# Minibinder edits against a Megasphaera phage replisome organiser domain protein

The target is a phage replisome organiser domain protein from Megasphaera.

Target sequence: MSKNKRWYFIKLPEDFLESDPIEWLLTQDEGGNYFSMYILLCKIALNTEGRLVRLLGDVEVPYTPEDLSHKVRMSSSTVKVGVDTLLKAGLLSWIEPQILYITHFEMLVGSETDSARRMRKQRHNASSRASMRKLRAQQRKSLPPGQK

Starting binder: MRRRRRRRRDDDDDDDEDTRELLRQLARAMAKYIERLMRRPPDDEEVKAEVRRLVKILVRLIRIFLRNQ

Modelled complex:
């Protein structure tokens, strides 16, 4: 059944930074840190449909600011101010008493089947592999073939 | 959780590639935004300072994501 499993990933529109909330955020003091935090939070919530929760069995437990501090590797005070700033921007919202949600998360996520993912990665890896093959071919002229 | 699942090497390469693609998307969006800022008079030191600040943000994101991988 894993062959039919869907993979989720962050997919940003090309005009992502041209939205009013993002432009406002980037003008704030420490706006770059809060923007970085926002991107990390999106990645953290990727497999929980935009909800910032820990999964314990079948139960969703909200992340605390301390939990998030460890996950984004920023101080708890920075996370508290950052989350408040992201809430003011409308980039985060509350959906339960203690659950933070990535606002409009469905517009930031893509998905694909295992088969489609392999095909896309094969095309991408072929381009990168061509560059690496050129470099490795030069090395092989001077050195014995390496193992992989 | 990661330790229990025992990821294969292909899965680790996939996560790295997804991270690189996200960083490319961010860089592309940042470049478009910087181009809009640079449409102001070219002598504007405030615009130049903001562009430098935005580049620093991108570098910081790259370091954070690569460290988490």
């Amino acid at each position: 059944m894993s062959k039919n499993k869907r993979w989720y990933f962050i997919k940003l529109p090309e005009d992502f930074l041209e939205s009013d909330p993002i432009e406002w955020l980037l003008t704030q003091d420490e706006g770059g840190n809060y923007f970085s935090m926002y991107i990390l939070l999106c990645k953290i919530a990727l497999n929980t449909e935009g909800r910032l929760v820990r999964l314990l069995g079948d139960v969703e437990v909200p992340y605390t600011p301390e939990d998030l501090s460890h996950k984004v590797r920023m101080s708890s005070s920075t996370v508290k101010v950052g989350v408040d700033t992201l809430l003011k921007a409308g980039l985060l919202s509350w959906i339960e008493p203690q659950i933070l949600y990535i606002t409009h998360f469905e517009m930031l996520v893509g998905s694909e089947t295992d088969s489609a993912r392999r095909m896309r990665k094969q095309r991408h890896n072929a381009s990168s592999r061509a560059s690496m093959r050129k470099l490795r071919a030069q090395q092989r002229k001077s050195l014995p073939p390496g193992q992989k | 959780m990661r330790r229990r699942r025992r990821r294969r090497r292909d899965d680790d390469d996939d996560d790295d590639e997804d991270t690189r693609e996200l960083l490319r998307q961010l860089a592309r969006a940042m470049a478009k935004y910087i181009e809009r800022l640079m449409r102001r008079p070219p002598d504007d030191e405030e615009v130049k300072a903001e562009v430098r600040r935005l580049v620093k943000i991108l570098v910081r994101l790259i370091r954070i994501f690569l460290r988490n991988q």

All structures and binding outcomes here are computed predictions, untested by experiment.

## Trial 1: D14E+M30T

The D14E+M30T change is predicted to hurt binding badly relative to the template, the best design so far, which remains the starting binder. In its first helix, D14 forms a salt bridge with target K121 and M30 packs against target L17. The variant cannot be placed reliably. Threonine may be too short and polar for that packing, but either edit could be responsible.

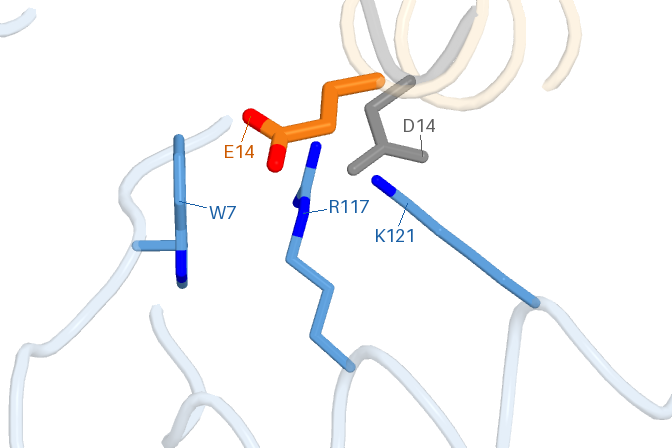
D14E, overlaid on the template's pose near target W7, R117 and K121, with the old side chain gray, the new one orange and target residues blue. Only one of the repeated predictions is pictured each time, with dashes for its possible hydrogen bonds; the description keeps to bonds found in a majority of the models.

## Trial 2: L26F+L54V

Following L26F+L54V, the complex shows severely impaired predicted binding. Binder L26 lies against target L12, F35 and I39, while L54, in the second helix, touches target L26. No dependable pose emerges. Phenylalanine may crowd the hydrophobic patch, although the shortening at position 54 could also contribute.

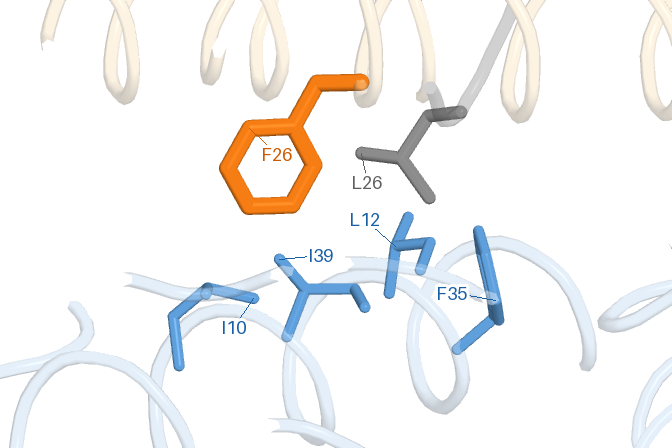
L26F beside target I10, L12, F35 and I39.

## Trial 3: D14E+R60V

D14E+R60V is predicted to be a large regression from the template. It lengthens the acid that pairs with target K121 and removes the arginine that hydrogen-bonds to target N33. The binding position becomes uncertain. D14E is shared with trial 1, which makes it suspect, but it is never tested alone.

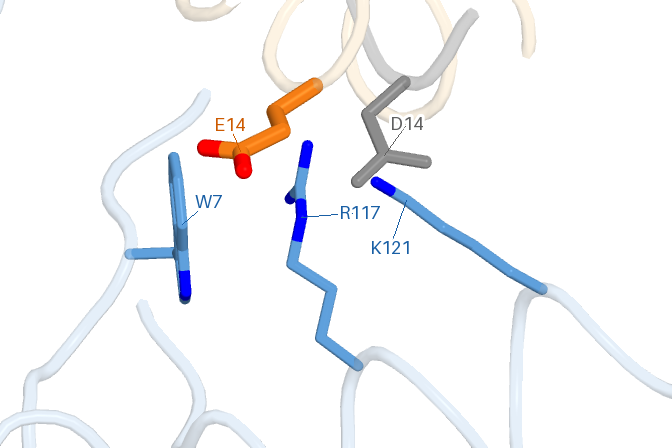
D14E, overlaid on the template's pose near target W7, R117 and K121.

## Trial 4: E17D

The E17D change is predicted to be roughly neutral for binding. Binder E17 only grazes target H124, and the shorter aspartate only grazes target K121. Keeping the charge at such a marginal contact probably changes little. The template retains E17.

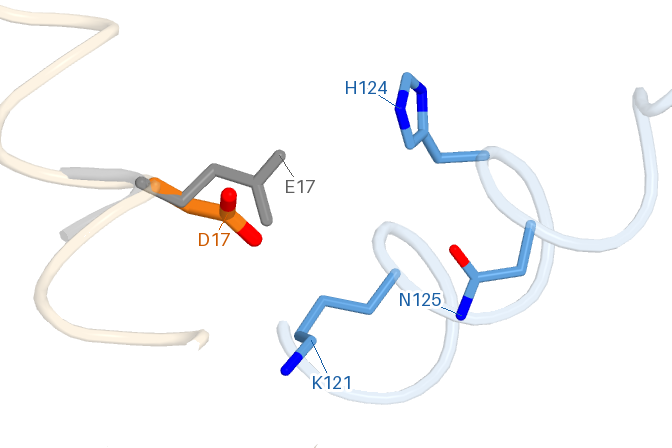
E17D near target K121, H124 and N125.

## Trial 5: R53F

Following R53F, modeled binding is greatly impaired. Binder R53 hydrogen-bonds to the backbone of target L26 and Q28, which phenylalanine's side chain cannot do, and the variant finds no convincing placement. Those bonds may matter in this particular template, or the ring may fit poorly.

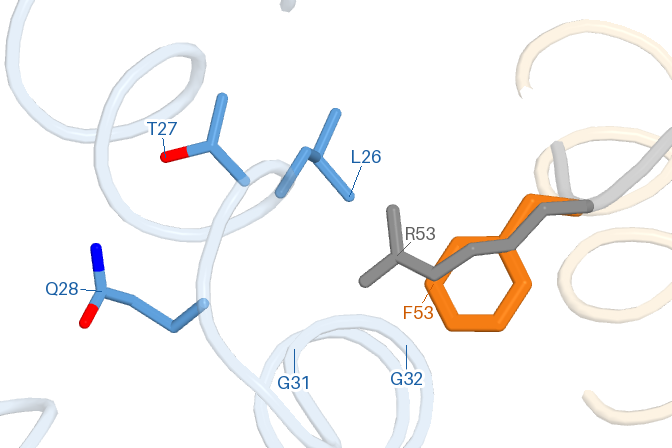
R53F, overlaid on the template's pose near target L26, T27 and Q28.

## Trial 6: D15E+L61T

D15E+L61T is a predicted improvement and becomes the template. Binder position 15 has no persistent target contact before or after. In the second helix, L61 packs against target F35 and S36, whereas T61 packs against S36 and hydrogen-bonds to it. Elsewhere, binder D14 gains a backbone hydrogen bond with target R117 and Y33 reaches target E18, while binder L26 loses target I39. A small hydroxyl side chain plausibly suits the serine, but the pair shares the credit.

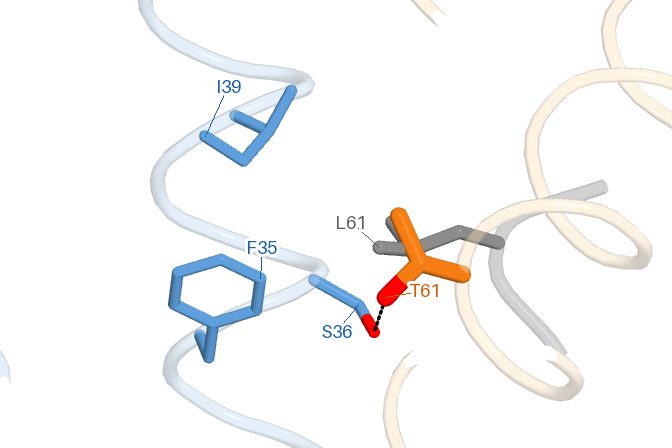
L61T beside target F35, S36 and I39.

## Trial 7: M30I

The M30I change is expected to hurt binding, so the template keeps methionine. Both side chains pack against target L17, and binder E17 even gains a salt bridge with target R120. The contacts do not explain the decline. Methionine's unbranched, flexible chain may simply fit better.

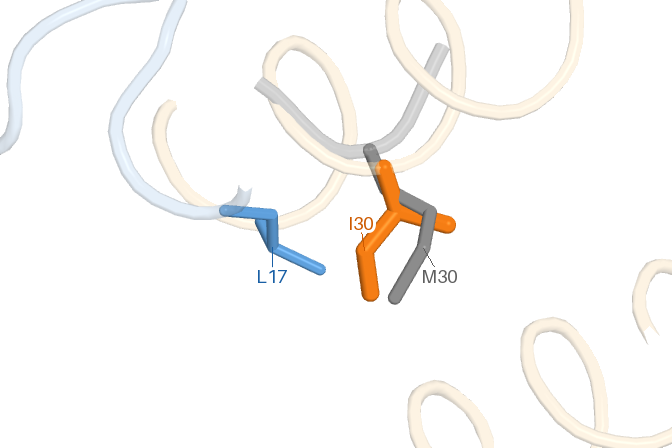
M30I beside target L17.

## Trial 8: T61H

Following T61H, the complex shows much weaker predicted binding. Binder T61 packs against and hydrogen-bonds to target S36, while the histidine variant yields no trustworthy pose. Since both leucine and threonine are accommodated, the likely problem is fitting a rigid, polar ring against this target helix.

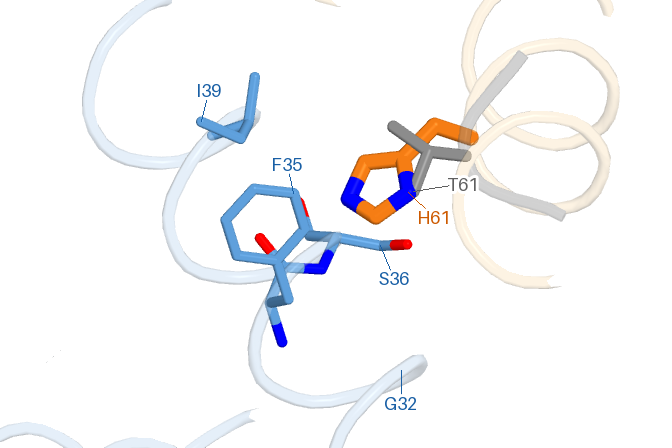
T61H near target G32, F35, S36 and I39.

## Trial 9: A29L

A29L is a computed improvement and is carried forward. In the first helix, A29 touches only target E14, whereas leucine also reaches target L12 and L17. It appears to fill hydrophobic space that alanine leaves open between a target loop and helix. Binder R28 gains a salt bridge with target E14 and N68 packs against target R73, while K32's packing on E14 and D14's backbone bond with R117 are lost.

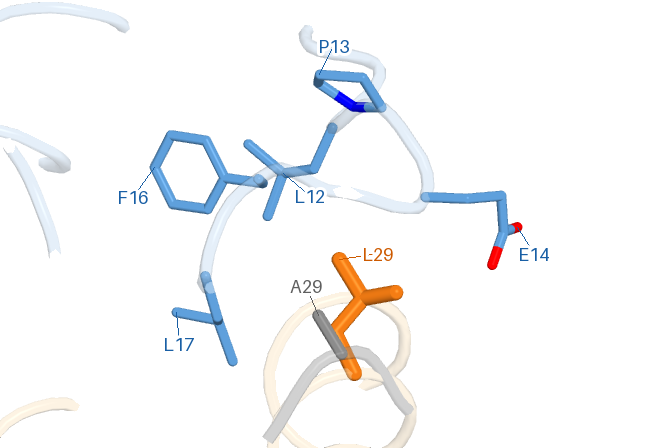
A29L among target L12, P13, E14, F16 and L17.

## Trial 10: R53M+L54V

The R53M+L54V change is predicted to hurt binding and is dropped. At binder position 53, packing against target L26 replaces a hydrogen bond to its backbone. Position 54 goes from brushing that leucine to having no lasting contact. New packing of binder M30 on target F35 and binder R67 on target R73 apparently does not compensate. The cost cannot be assigned to either edit.

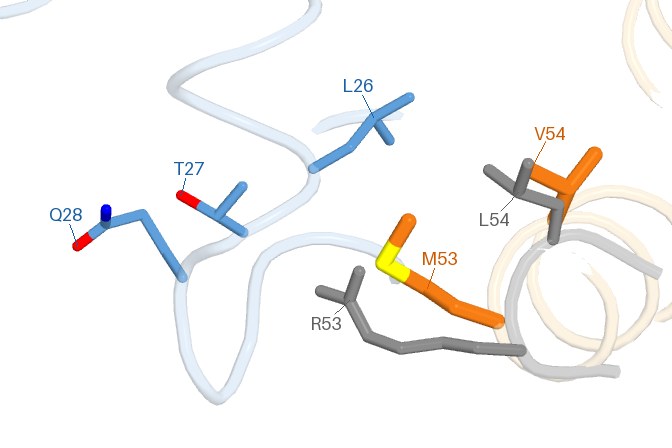
R53M+L54V beside target L26, T27 and Q28.

## Trial 11: M30L

Following M30L, modeled binding is impaired, and methionine stays. Binder L30 still packs against target L17, so the contacts offer no explanation. Together with M30I, this suggests that hydrophobicity is not enough here and that methionine's reach or flexibility matters.

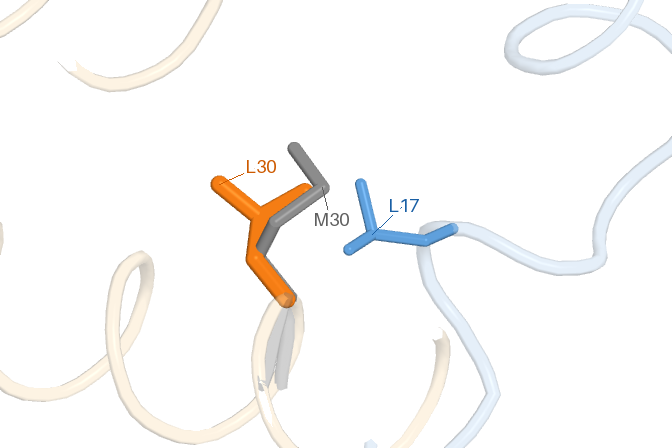
M30L beside target L17, with the old binder overlaid on the new pose.

## Trial 12: F65Y

F65Y is predicted to be a major regression from the template. Near the end of the binder's second helix, F65 packs against target I39, L40 and K43. Tyrosine holds no stable target contact. Its added hydroxyl probably finds too little room or no partner on this largely nonpolar surface.

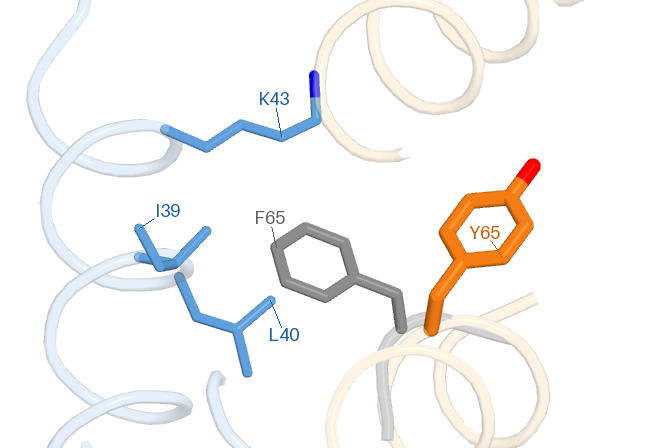
F65Y near target I39, L40 and K43.

## Trial 13: R36Y

The R36Y change is expected to hurt binding and is not kept. Binder R36, in the first helix, forms a salt bridge with target E18. Tyrosine makes no consistent contact, and the pose shifts. The charge pair probably helps hold this end of the helix in place.

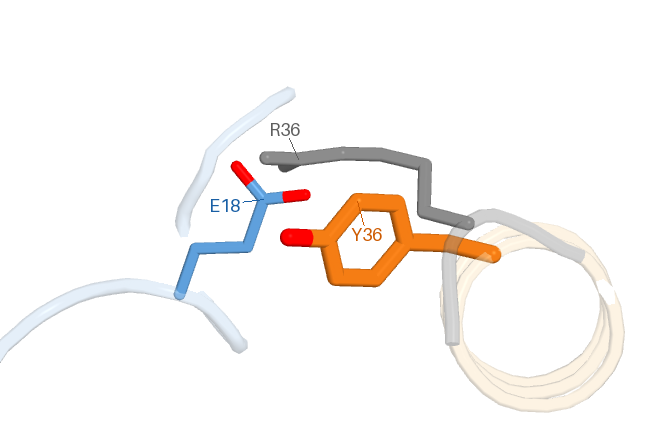
R36Y near target E18.

## Trial 14: F65L

Following F65L, predicted binding is about unchanged, and the template keeps F65. Leucine preserves the packing against target I39 and L40 but misses K43. Binder I64 loses target L40, while D14 gains packing on target W7 and both a salt bridge and a backbone hydrogen bond with R117. An aromatic ring seems unnecessary if a nonpolar side chain still covers I39 and L40.

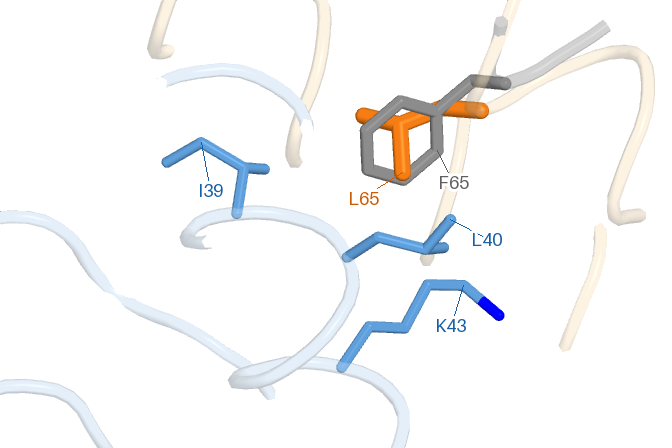
F65L beside target I39, L40 and K43.

## Trial 15: F65W

F65W is a steep predicted regression from the template. Tryptophan touches target L40 and K43 but loses I39, and the pose moves. Binder I64 leaves target L40, and N68 loses its hydrogen bond to the backbone of target K71. With tyrosine also disfavored and leucine tolerated, phenylalanine looks close to this site's size limit.

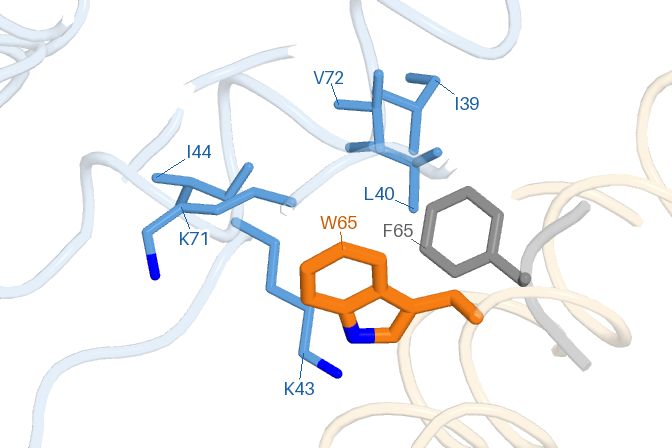
F65W among target I39, L40, K43, I44, K71 and V72.

## Trial 16: D18Q+Y33K

The D18Q+Y33K change is predicted to help binding, and both edits enter the template. Binder D18 forms a salt bridge with target R117, whereas Q18 packs against W7 and hydrogen-bonds to the backbone of Y8 in a target strand. Binder Y33 packs against target E18, whereas K33 packs against L17 and forms salt bridges with E18 and E23.

The pose shifts: binder D14 pairs with target R117, M30 reaches target F35, and T19 loses a hydrogen bond to target K43. Lysine plausibly complements the acidic patch, and glutamine the strand's backbone, but neither effect is isolated.

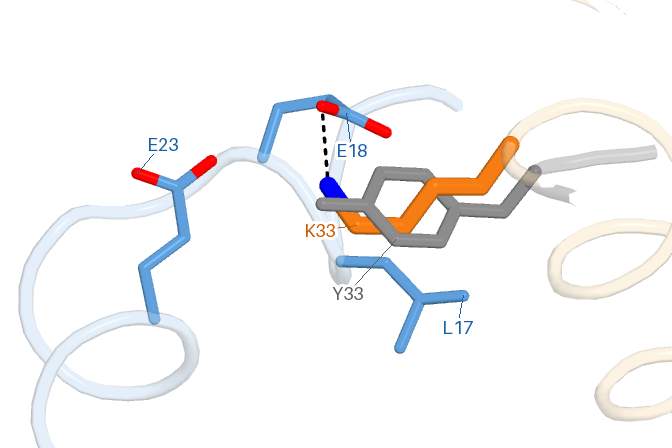
Y33K beside target L17, E18 and E23.

## Trial 17: R53W

Following R53W, the complex shows essentially unchanged computed binding, so R53 stays. Arginine packs against target L26 and hydrogen-bonds to its backbone, while tryptophan rests on target G32. Binder E17 and I64 gain packing on target W7 and M74 respectively, and D14 loses its salt bridge with target K121. Despite the R53F result, arginine's hydrogen bond is evidently dispensable here. The different ring or the altered template could account for the contrast.

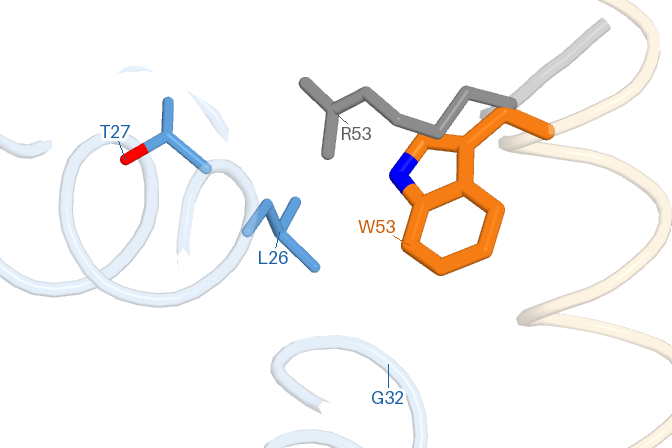
R53W near target L26, T27 and G32.

## Trial 18: I57A

I57A is a predicted improvement and becomes the template. In the second helix, I57 packs against target G32 and F35, while alanine keeps only F35. Binder R60 gains a salt bridge with target E30, K33 packs against target E18, and R53 trades packing on target L26 for T27. Binder T61 loses its hydrogen bond to target S36, so that bond appears nonessential. Removing bulk may let the helix settle more comfortably against the target.

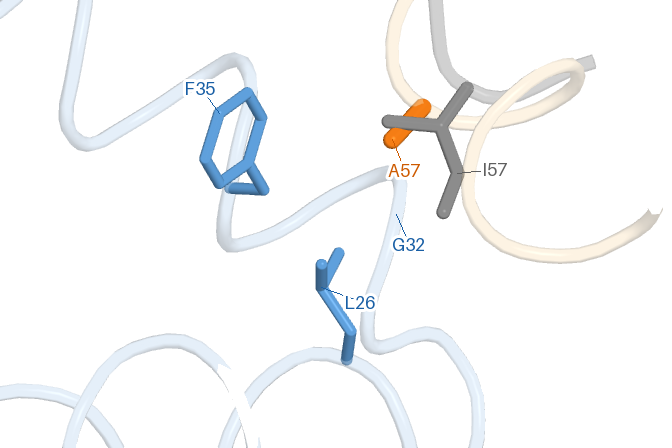
I57A beside target L26, G32 and F35.

## Trial 19: M30L+K32R

The M30L+K32R change is predicted to hurt binding and is dropped. Binder M30 packs against target L17 and F35, but leucine reaches only L17. Binder R32 preserves lysine's salt bridge with target E14 and adds a hydrogen bond to its backbone. Among other adjustments, K33 loses packing on target E18, and T61 swaps packing on target S36 for a backbone hydrogen bond. M30L is the likelier cause, given trial 11, and K32R's own effect is unknown.

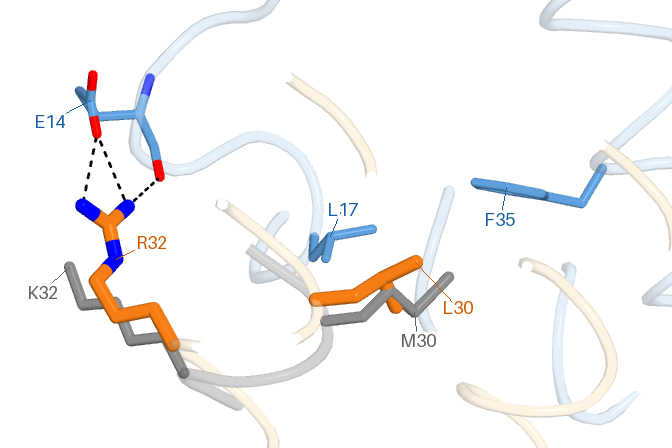
M30L+K32R near target E14, L17 and F35.

## The final design

The best design overall comes from trial 18 and carries D15E+D18Q+A29L+Y33K+I57A+L61T. Its predicted binding is far better than the starting binder's, and its interface is confidently modeled.

Final binder: MRRRRRRRRDDDDDEDEQTRELLRQLARLMAKKIERLMRRPPDDEEVKAEVRRLVKALVRTIRIFLRNQ

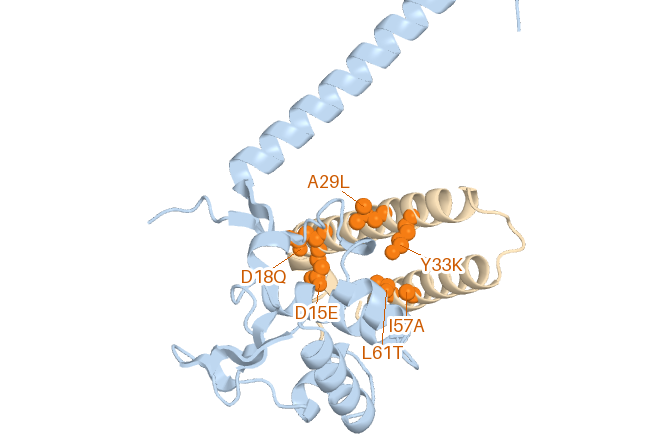
The final complex, with the target pale blue, the binder pale orange and side chains that differ from the start as orange spheres.

## What this target wants

The predictions favor a hydrophobic center fitted to target I10, L12, L17, F35, I39 and L40. The binder's first helix supplies L22, L26, L29 and M30, with leucine preferred over alanine at 29 and methionine over branched alternatives at 30. The second helix favors a small side chain at 57, accommodates threonine at 61, and takes phenylalanine or leucine at 65 beside I64.

Around that center, the favored design uses complementary charges. Binder R28 and K32 meet target E14, K33 meets E23, R36 meets E18, and R60 meets E30. Acidic binder residues D14, E15 and E17 face target R117, K43 and K121, while binder Q18 and Q25 hydrogen-bond to the target backbone at Y8, I10 and L12. Most of these polar contacts are not tested individually.

The predictions argue against tyrosine or tryptophan at 65, histidine at 61, isoleucine or leucine at 30, and tyrosine in place of R36. Position 53 gives mixed results, with no replacement beating arginine. D14E, L26F, L54V and R60V appear only in disfavored pairs and merit caution.